# Questions for an antibody facing a thioredoxin-like protein

The target is a thioredoxin-like protein from Polychytrium aggregatum.

Target sequence: MAEAFVKTTVESHTVVVFGKSHCPYTQKAKKLLADAGIKFHQVDLDTMDTGAAIQTFLETSTNLKGVPNVWVKDKHFGDDGDVEEQVQKDKSFFV

Starting antibody, VH then VL, each numbered sequentially from its first residue: VH: QVQLVQSGAEVKKPGASVKVSCKASGYTFDDYVIVWVRQAPGQGLEWMGDLNPYRGRGFYSENFKGRVTMTRDTSTSTVYMELSSLRSEDTAVYYCARGVIDSLLLDHWGQGTLVTVSS VL: DIQMTQSPSSLSASVGDRVTITCQASQDIYNQLSWYQQKPGKAPKLLIYYADRLEDGVPSRFSGSGSGQDYTLTISSLQPEDFATYYCLQSLNLPLTFGQGTKLEIK

Modelled complex:
């Protein structure tokens, strides 16, 4: 189930990026995190048979359309714009 | 029946600002981004930035360095692009285009708005 | 930033000709490439997306191919309405970047 997968994934990693492998906004979020030295777990929904169901669950449950959909410390955080702001403000948030 | 209808042509002096509107219809406004692209006379296409109308958040090209702001009014399904501190090299046709949310395919375009900056 | 180099800058051809236009990216863009047609005084129009997929309503004489860094737009039998400027666009990374355009003129 999409819900169980999301729950297990976000419980297992401090930072999770649900994205798509060739989405420009997903690429931006990953680069911001990588350049800041922040480890993250990447889930590329376009490479999974269940990816569409997972994206629907994320959009419904977080009220955030599209990717990237970023989670930090088992809580929904935001998109690439939210990552950009937080890295500039205080990147230690992600640790 | 997707349509993007832009505001009319503008003539401005250097140092002024211009605000171009892009009214969307025929689709769910929140499901697509609006991308702004400009074209100087006889030149190619230049990406300026995009706005996510669901979030009201813009992402802007470094080439405009804080001179560009994009906003929206969800009650009228309209996106605005404002360019400040105008220079003669900002003379161009400004297009809005609808971008598919995760891939940014520009599948529908507005008719364009000519902005002329002259002293 | 990903640079997009389009060739040729201009091209003269006759109705009925087969025409090819190329775009080269400065890095792999994983088929995140689209082609646009622009006629004078008009907005660009999407022709091809994901390198080789034809947009609905676009005539089948248009086709796209390529992968990695090298992409091609082909018009199999040129029609009078195809004389326009053509642009490629990479959408893998921000900033989005267009090729400089190819002006296709009547010979």
């Amino acid at each position: 189930m999409a819900e169980a997968f999301v729950k297990t994934t976000v419980e297992s990693h401090t930072v999770v990026v649900f994205g798509k492998s060739h989405c420009p906004y997903t690429q931006k979020a990953k680069k911001l995190l990588a350049d800041a030295g922040i480890k993250f777990h990447q889930v590329d929904l376009d490479t999974m048979d269940t990816g569409a169901a997972i994206q629907t669950f994320l959009e419904t449950s977080t009220n955030l359309k599209g990717v990237p959909n970023v989670w930090v410390k088992d809580k929904h955080f935001g998109d690439d714009g939210d990552v950009e702001e937080q890295v500039q403000k205080d990147k230690s948030f992600f640790v | 029946q997707v349509q993007l209808v832009q505001s009319g042509a503008e003539v401005k002096k250097p140092g002024a600002s211009v605000k171009v509107s892009c009214k969307a219809s025929g689709y769910t406004f929140d499901d697509y981004v609006i991308v702004w692209v400009r074209q100087a006379p006889g030149q190619g296409l230049e990406w300026m930035g995009d706005l996510n109308p669901y979030r009201g958040r813009g992402f802007y090209s470094e080439n405009f360095k804080g001179r560009v702001t994009m906003t929206r009014d969800t009650s009228t399904s309209t996106v605005y692009m404002e360019l400040s501190s105008l220079r003669s090299e900002d003379t161009a046709v400004y297009y809005c285009a609808r971008g598919v949310i995760d891939s940014l395919l520009l599948d529908h375009w507005g008719q364009g708005t000519l902005v002329t900056v002259s002293s | 930033d990903i640079q997009m180099t389009q060739s040729p800058s201009s091209l003269s051809a006759s109705v009925g000709d087969r025409v090819t236009i190329t775009c080269q990216a400065s890095q792999d863009i994983y088929n995140q490439l689209s082609w646009y047609q622009q006629k004078p005084g008009k907005a660009p129009k999407l022709l091809i997306y994901y390198a080789d997929r034809l947009e609905d309503g676009v005539p089948s004489r248009f086709s796209g191919s390529g992968s990695g860094q090298d992409y091609t737009l082909t018009i199999s039998s040129l029609q009078p309405e195809d004389f326009a400027t053509y642009y490629c666009l990479q959408s893998l990374n921000l900033p989005l970047t267009f090729g400089q355009g190819t002006k296709l003129e009547i010979k």

Every structure and outcome below is computed by a model; none has been tested in an experiment.

## VH Y54M + VH D102M + VL S91M

What happens when methionine replaces three quite different residues? In CDR-H2, VH Y54 hydrogen-bonds to target N63, through both its side chain and its backbone, and lies against N63 and K65. In CDR-H3, VH D102 forms a salt bridge with target K20, hydrogen-bonds to Q55 and to the backbone of V67, and contacts G66 and V67. VL S91, in CDR-L3, only grazes H22 and P24.

Result: The design scores far below the starting antibody, which stays the incumbent. The model gives no reliable placement for the new side chains, so their contacts can't be read. A likely factor is that methionine has no charge to offer K20, but the three changes aren't separated.

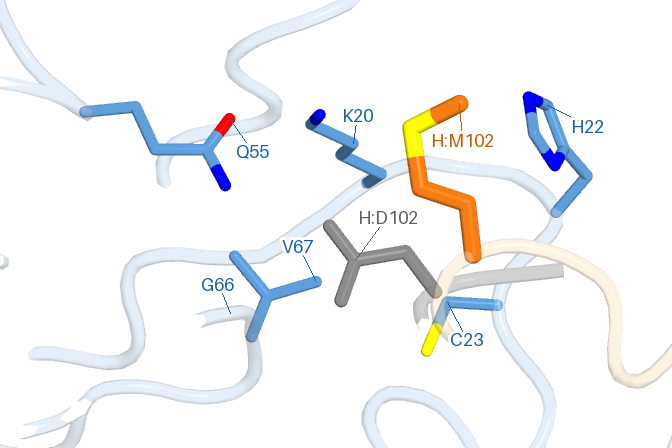
Close-up of VH D102M, with the old side chain in gray, the new one in orange and target residues K20, H22, C23, Q55, G66 and V67 in blue. Here and below, any dashes link polar atoms that lie close in one sampled model; the discussion ignores those that don't recur across predictions.

## VH V33L + VL Y30F + VL L94N

Can small adjustments in three loops improve the fit? VH V33, in CDR-H1, makes only slight contact with target Y25. VL Y30, in CDR-L1, rests on H22. VL L94, in CDR-L3, sits against P24 and Y25.

Result: Strongly disfavored by the calculation, so the incumbent stays. L33 now reaches Y25 properly and F30 keeps its place on H22, while VH F59 gains contact with Y25 and VL L96 with P24. N94, however, retains only a light touch on P24. Polar asparagine is probably a poor stand-in for leucine beside proline and tyrosine, though the loss can't be pinned on it alone.

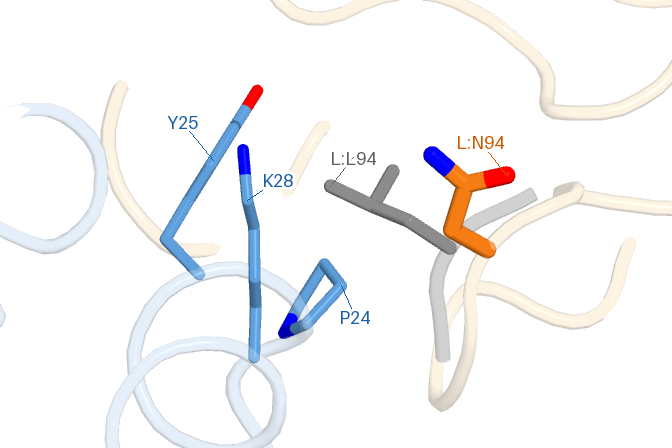
Close-up of VL L94N with target residues P24, Y25 and K28.

## VH V33I + VH V100I + VL Q32R

Do two slightly larger aliphatic residues and a new positive charge help? VH V33 still has its slight contact with target Y25. VH V100, in CDR-H3, has no lasting contact with the target. VL Q32, in CDR-L1, lies against H22.

Result: Predicted affinity falls, and the incumbent is kept. Yet the contacts hardly change: I33 still brushes Y25, I100 still touches nothing steadily, and R32 still lies against H22. They don't explain the loss.

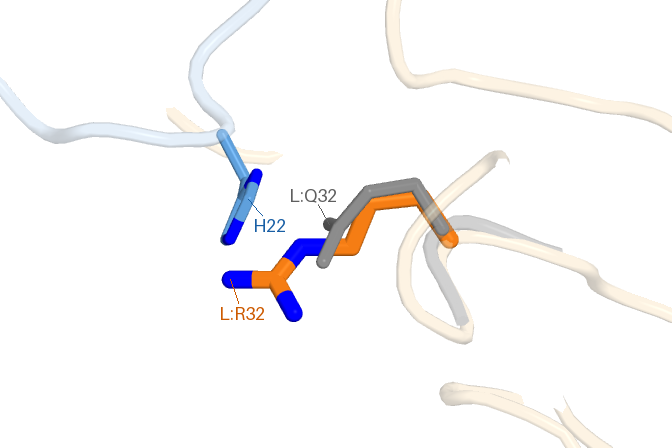
Close-up of VL Q32R with target residue H22.

## VH Y54V + VL L94I

Is a compact aliphatic side chain enough at VH 54, and does the shape of the one at VL 94 matter? VH Y54 has its hydrogen bonds to target N63 and its contact with N63 and K65. VL L94 covers P24 and Y25.

Result: This pair is expected to hurt, and the incumbent stands. V54 loses all steady contact with the target, while I94 still covers P24 and Y25. The likelier cause is therefore at VH 54, where valine can't make a side-chain hydrogen bond, but the changes were made together.

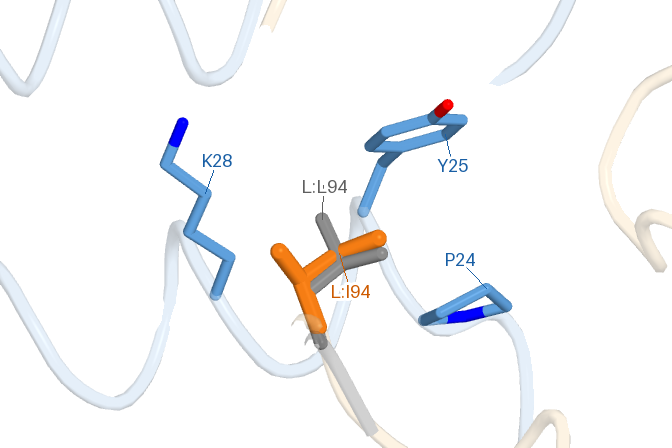
Close-up of VL L94I with target residues P24, Y25 and K28.

## VH Y54D + VH I101K

What if both positions near target K65 become charged, one negative and one positive? VH Y54 holds N63 and K65 as before. VH I101, in CDR-H3, lies against K65.

Result: The calculation favors this design, and it becomes the new incumbent. D54 hydrogen-bonds to the backbone of K65 and rests on that residue; K101 keeps only a slight contact there. Nearby, VH D30 now touches K65, while VH D102 gives up its contact with G66. An acidic side chain plausibly suits the surroundings of a lysine, though the two changes share the credit.

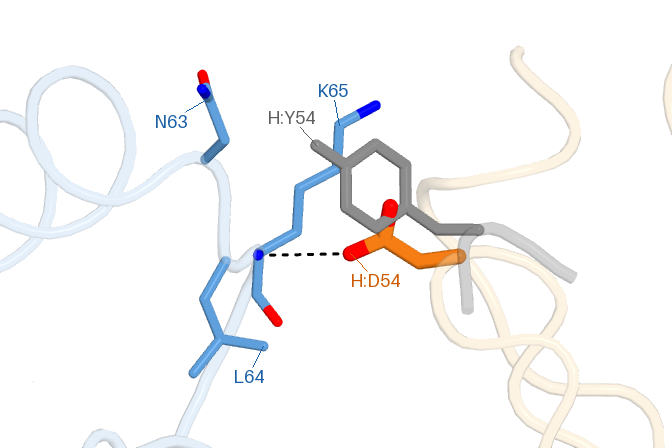
Close-up of VH Y54D with target residues N63, L64 and K65.

## VH V33T + VH P53V + VH D54H

Can the incumbent's CDR-H1 and CDR-H2 be tuned further? VH V33 grazes target Y25, VH P53 has no steady contact, and VH D54 has its hydrogen bond to the backbone of K65 and its contact with that residue.

Result: Predicted affinity rises, and all three changes are carried forward in a new incumbent. T33 now sits against Y25. H54 hydrogen-bonds to the backbone of N63 while still resting on K65, and V53 remains without steady contact. Around them, VH D30 exchanges its looser contact with K65 for a salt bridge, and VH K101 forms a salt bridge with E59 and touches G66. These added charge pairs may contribute, but no single change can be credited.

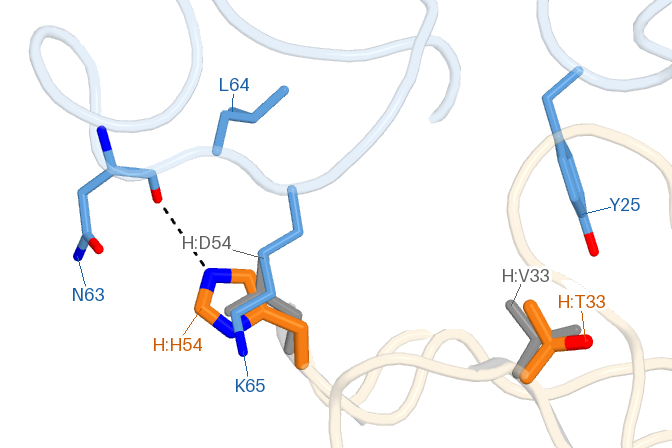
Close-up of VH D54H and VH V33T with target residues Y25, N63, L64 and K65.

## VH R55Y + VH F59R + VH L104R

What does it cost or gain to move the positive charges around? VH R55, in CDR-H2, makes salt bridges with target D79 and D82 and contacts L64. VH F59, also in CDR-H2, covers K28. VH L104, in CDR-H3, lies against P24 and Y25.

Result: The design is predicted to be very harmful, leaving the incumbent in place. None of the new side chains has a trustworthy position. R55Y takes away a positive charge that faces two acids, which probably matters, but the other changes could be just as costly.

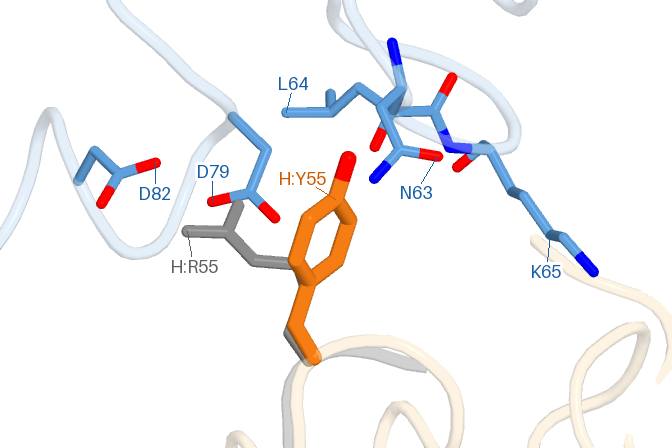
Close-up of VH R55Y, laid onto the incumbent's pose, with target residues N63, L64, K65, D79 and D82.

## VH D50S + VH H54Q

Can small or neutral polar residues do the work of D50 and H54? Both sit in CDR-H2. VH D50 hydrogen-bonds to target Y25 and lies against it; VH H54 bonds to the backbone of N63 and rests on K65.

Result: It scores below the incumbent, which remains. Q54 does well on contacts, with hydrogen bonds to the backbones of N63 and K65. S50, by contrast, only skims Y25, VH T33 loses its hold on the same tyrosine, and VH K101 exchanges its salt bridge with E59 for contact with K65. The weaker grip on Y25 is a reasonable suspect.

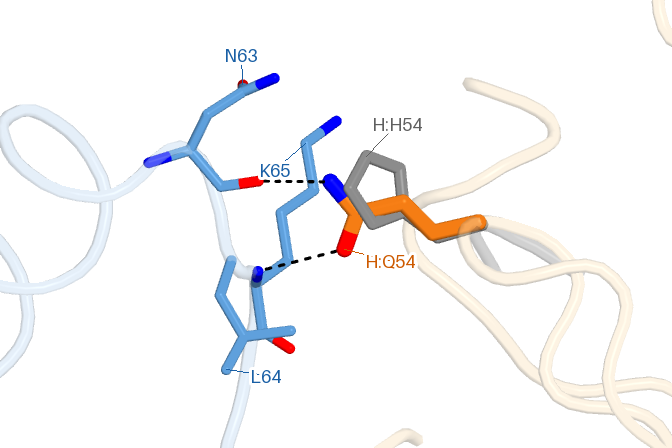
Close-up of VH H54Q with target residues N63, L64 and K65.

## VH H54W + VH R55Y

Would two large aromatic neighbors serve CDR-H2 better? VH H54 has its hydrogen bond to the backbone of target N63 and its contact with K65. VH R55 pairs with D79 and D82 and touches L64.

Result: Predicted affinity drops sharply; the incumbent is unchanged. W54 keeps the bond to N63 and covers both N63 and K65. Y55 still touches L64 but has no salt bridge, since tyrosine lacks arginine's positive charge. VH N52 gains a hydrogen bond to D79, and VH T33 loses Y25. The missing charge pairs are the likeliest cause, though tryptophan isn't cleared.

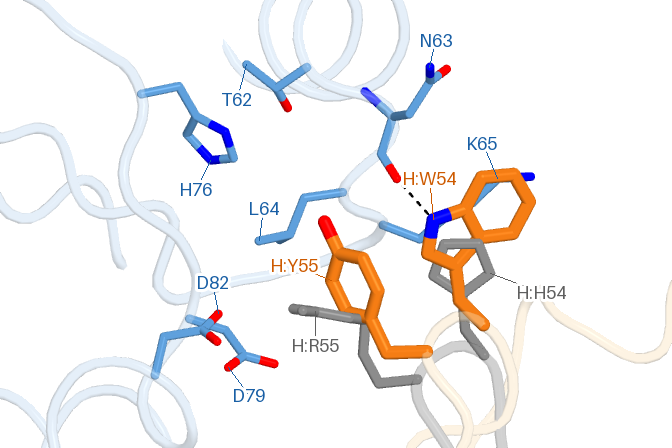
Close-up of VH R55Y and VH H54W with target residues T62, N63, L64, K65, H76, D79 and D82.

## VH L104G + VL S91F

What if one side chain is removed from CDR-H3 while a large aromatic one is added in CDR-L3? VH L104 lies against target P24 and Y25. VL S91 makes slight contact with H22 and P24.

Result: Favored by the calculation, this design takes over as the incumbent. G104 only grazes P24, and F91 touches H22 and P24 as lightly as serine did. Elsewhere, VH D30 adds contact with K65, VH H54 with L64 and VH R57 with D82, while VH K101 leaves G66. The direct contacts don't show why the exchange helps, or which half matters.

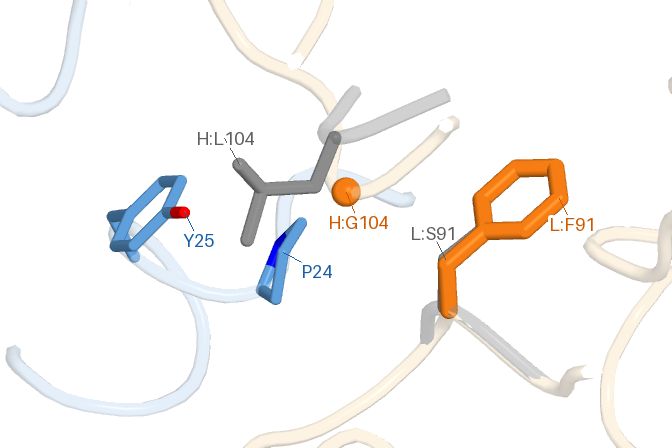
Close-up of VH L104G and VL S91F with target residues P24 and Y25.

## VH D50F + VL F91L

Could an aromatic residue at VH 50 serve target Y25 better than an acid? VH D50 both hydrogen-bonds to Y25 and lies against it. VL F91 has light contact with H22 and P24.

Result: The calculation disfavors the pair, and the incumbent holds. F50 stays against Y25 but can't make the side-chain hydrogen bond, a probable part of the loss. L91 touches the same residues lightly. The backbone of VH S103 now bonds to Y25, and VL L94 and L96 gain K28 and P24 respectively. Against that, VH T33 loses Y25, VH R57 its contact with D82, and VH F59 its contact with E84.

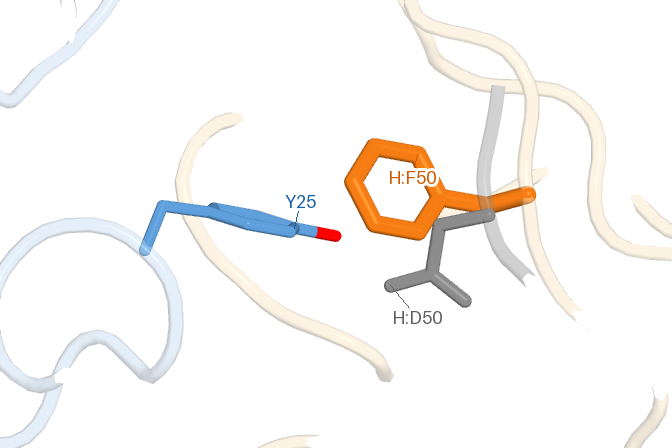
Close-up of VH D50F with target residue Y25.

## VH T28K + VH D31L + VH D50S

How much do the acids of CDR-H1 and CDR-H2 matter? VH T28 brushes target K65, VH D31 forms a salt bridge with that lysine, and VH D50 holds Y25.

Result: This design falls far below the incumbent, which stays. The new side chains can't be placed with confidence. D31L removes a negative charge that pairs with K65, a plausible contributor among three untested suspects.

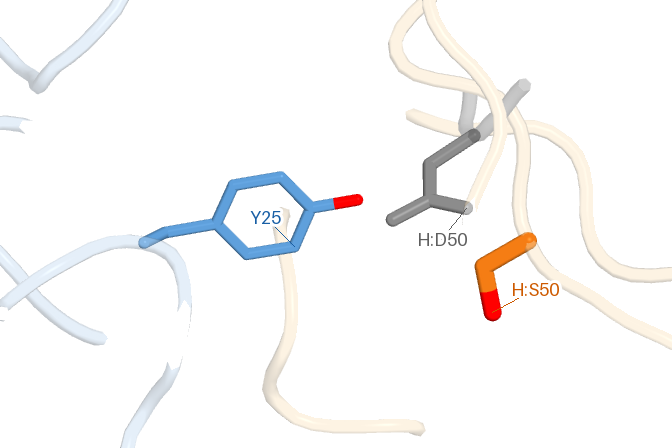
Close-up of VH D50S with target residue Y25.

## VH D31K + VH G58P + VH D102S

What if two acids are replaced and a glycine becomes proline? VH D31 pairs with target K65. VH G58, in CDR-H2, has no steady contact. VH D102 pairs with K20, bonds to Q55 and the V67 backbone, and touches G66 and V67.

Result: Expected to hurt badly, it leaves the incumbent untouched. Again the model settles on no dependable interface. Two negative charges facing target lysines are gone, which probably weighs heavily, but G58P may also contribute.

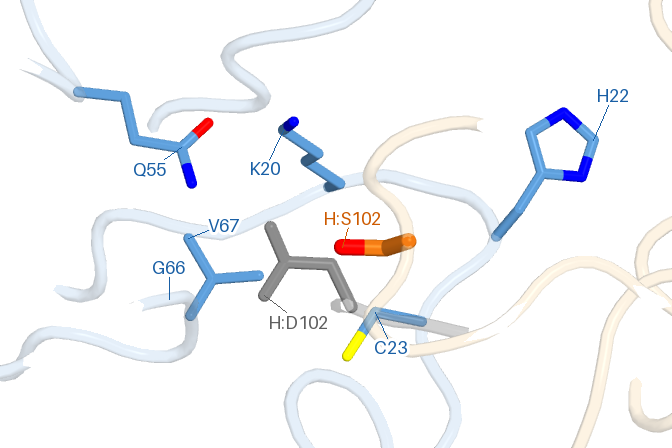
Close-up of VH D102S with target residues K20, H22, C23, Q55, G66 and V67.

## VH R55S + VL Y30K + VL L92S

Can smaller or more polar side chains replace these three? VH R55 pairs with target D79 and D82 and touches L64. VL Y30 and VL L92 both rest on H22.

Result: Predicted to be harmful, so the incumbent remains. S55 merely skims D79, without arginine's charge to form salt bridges, which is the clearest likely loss. K30 still covers H22, but S92 leaves it for faint contacts with C23, P24 and Q27. VL L94 gains K28, while VH T33, H54 and R57 lose contacts with Y25, L64 and D82.

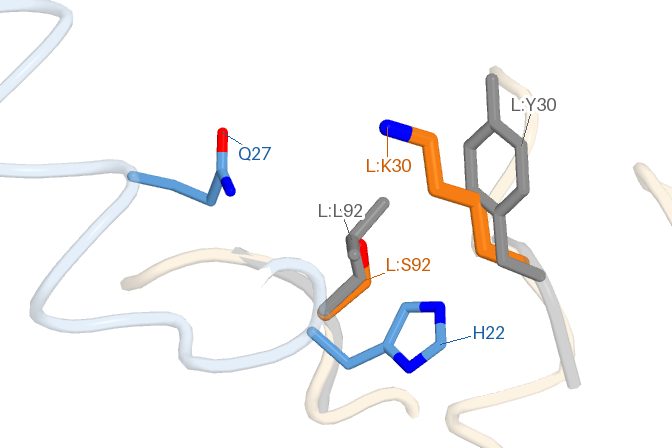
Close-up of VL L92S and VL Y30K with target residues H22 and Q27.

## VH D102N + VL F91Y

Is asparagine, close to aspartate in size but uncharged, enough at VH 102? VH D102 holds target K20, Q55, G66 and V67. VL F91 grazes H22 and P24.

Result: The prediction is much worse, and the incumbent is retained. The whole binding pose shifts: N102 has only faint contact with C23 and P24, and Y91 has none that lasts. VH D30, T33 and R57 also lose contacts, with K65, Y25 and D82. The loss of negative charge opposite K20 is the likely main problem, though F91Y changes too.

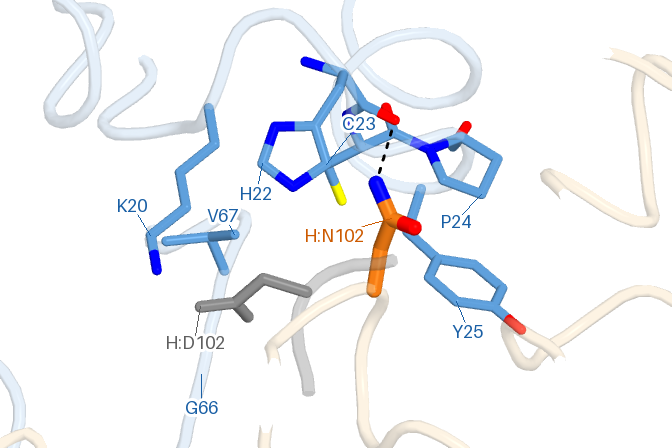
Close-up of VH D102N with target residues K20, H22, C23, P24, Y25, G66 and V67.

## The overall best design

Which design finishes first? It is the one that gains VH L104G + VL S91F, on top of VH V33T, P53V, Y54H and I101K. It scores far above the starting antibody, and its modelled interface is confident.

Final antibody, VH then VL: VH: QVQLVQSGAEVKKPGASVKVSCKASGYTFDDYTIVWVRQAPGQGLEWMGDLNVHRGRGFYSENFKGRVTMTRDTSTSTVYMELSSLRSEDTAVYYCARGVKDSGLLDHWGQGTLVTVSS VL: DIQMTQSPSSLSASVGDRVTITCQASQDIYNQLSWYQQKPGKAPKLLIYYADRLEDGVPSRFSGSGSGQDYTLTISSLQPEDFATYYCLQFLNLPLTFGQGTKLEIK

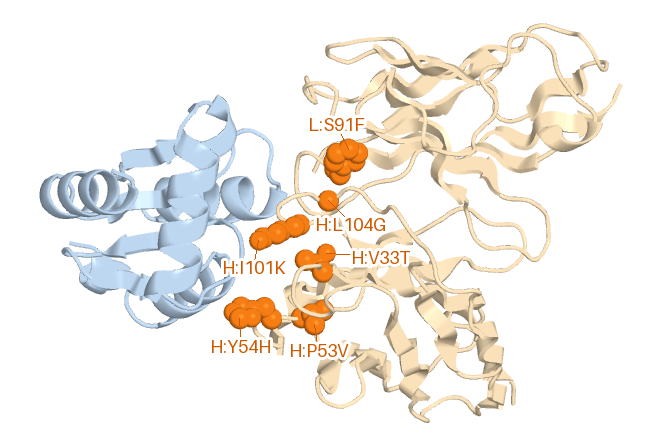
The whole final complex, with the target in pale blue, the binder in pale orange and the side chains that differ from the start as orange spheres.

## What does this target want from a binder?

The predictions favor matching its charges. Target K20 and K65 call for acids, supplied by VH D102 and by VH D30 and D31. Every replacement tried at D102 (M, S, N) scores far worse, as do both at D31 (L, K), always alongside other changes. Target D79 and D82 call for positive charge from VH R55 and R57; tyrosine and serine at 55 both accompany losses.

Target Y25 favors an acid at VH 50 that can hydrogen-bond as well as touch it; serine and phenylalanine don't do both. Threonine at VH 33 appears in a better design, while leucine and isoleucine appear in worse ones.

Near N63 and K65, VH 54 seems to want a modest polar side chain. Aspartate and then histidine accompany gains, whereas methionine, valine and tryptophan accompany losses; glutamine's contacts look sound, but it was tried with D50S.

On the light chain, keeping Y30 and L92 against H22, and L94 against P24 and Y25, is the safer course. At VH 104, glycine is tolerated and arginine is doubtful. Above all, avoid neutralizing or reversing the charges that face the target's lysines and acids.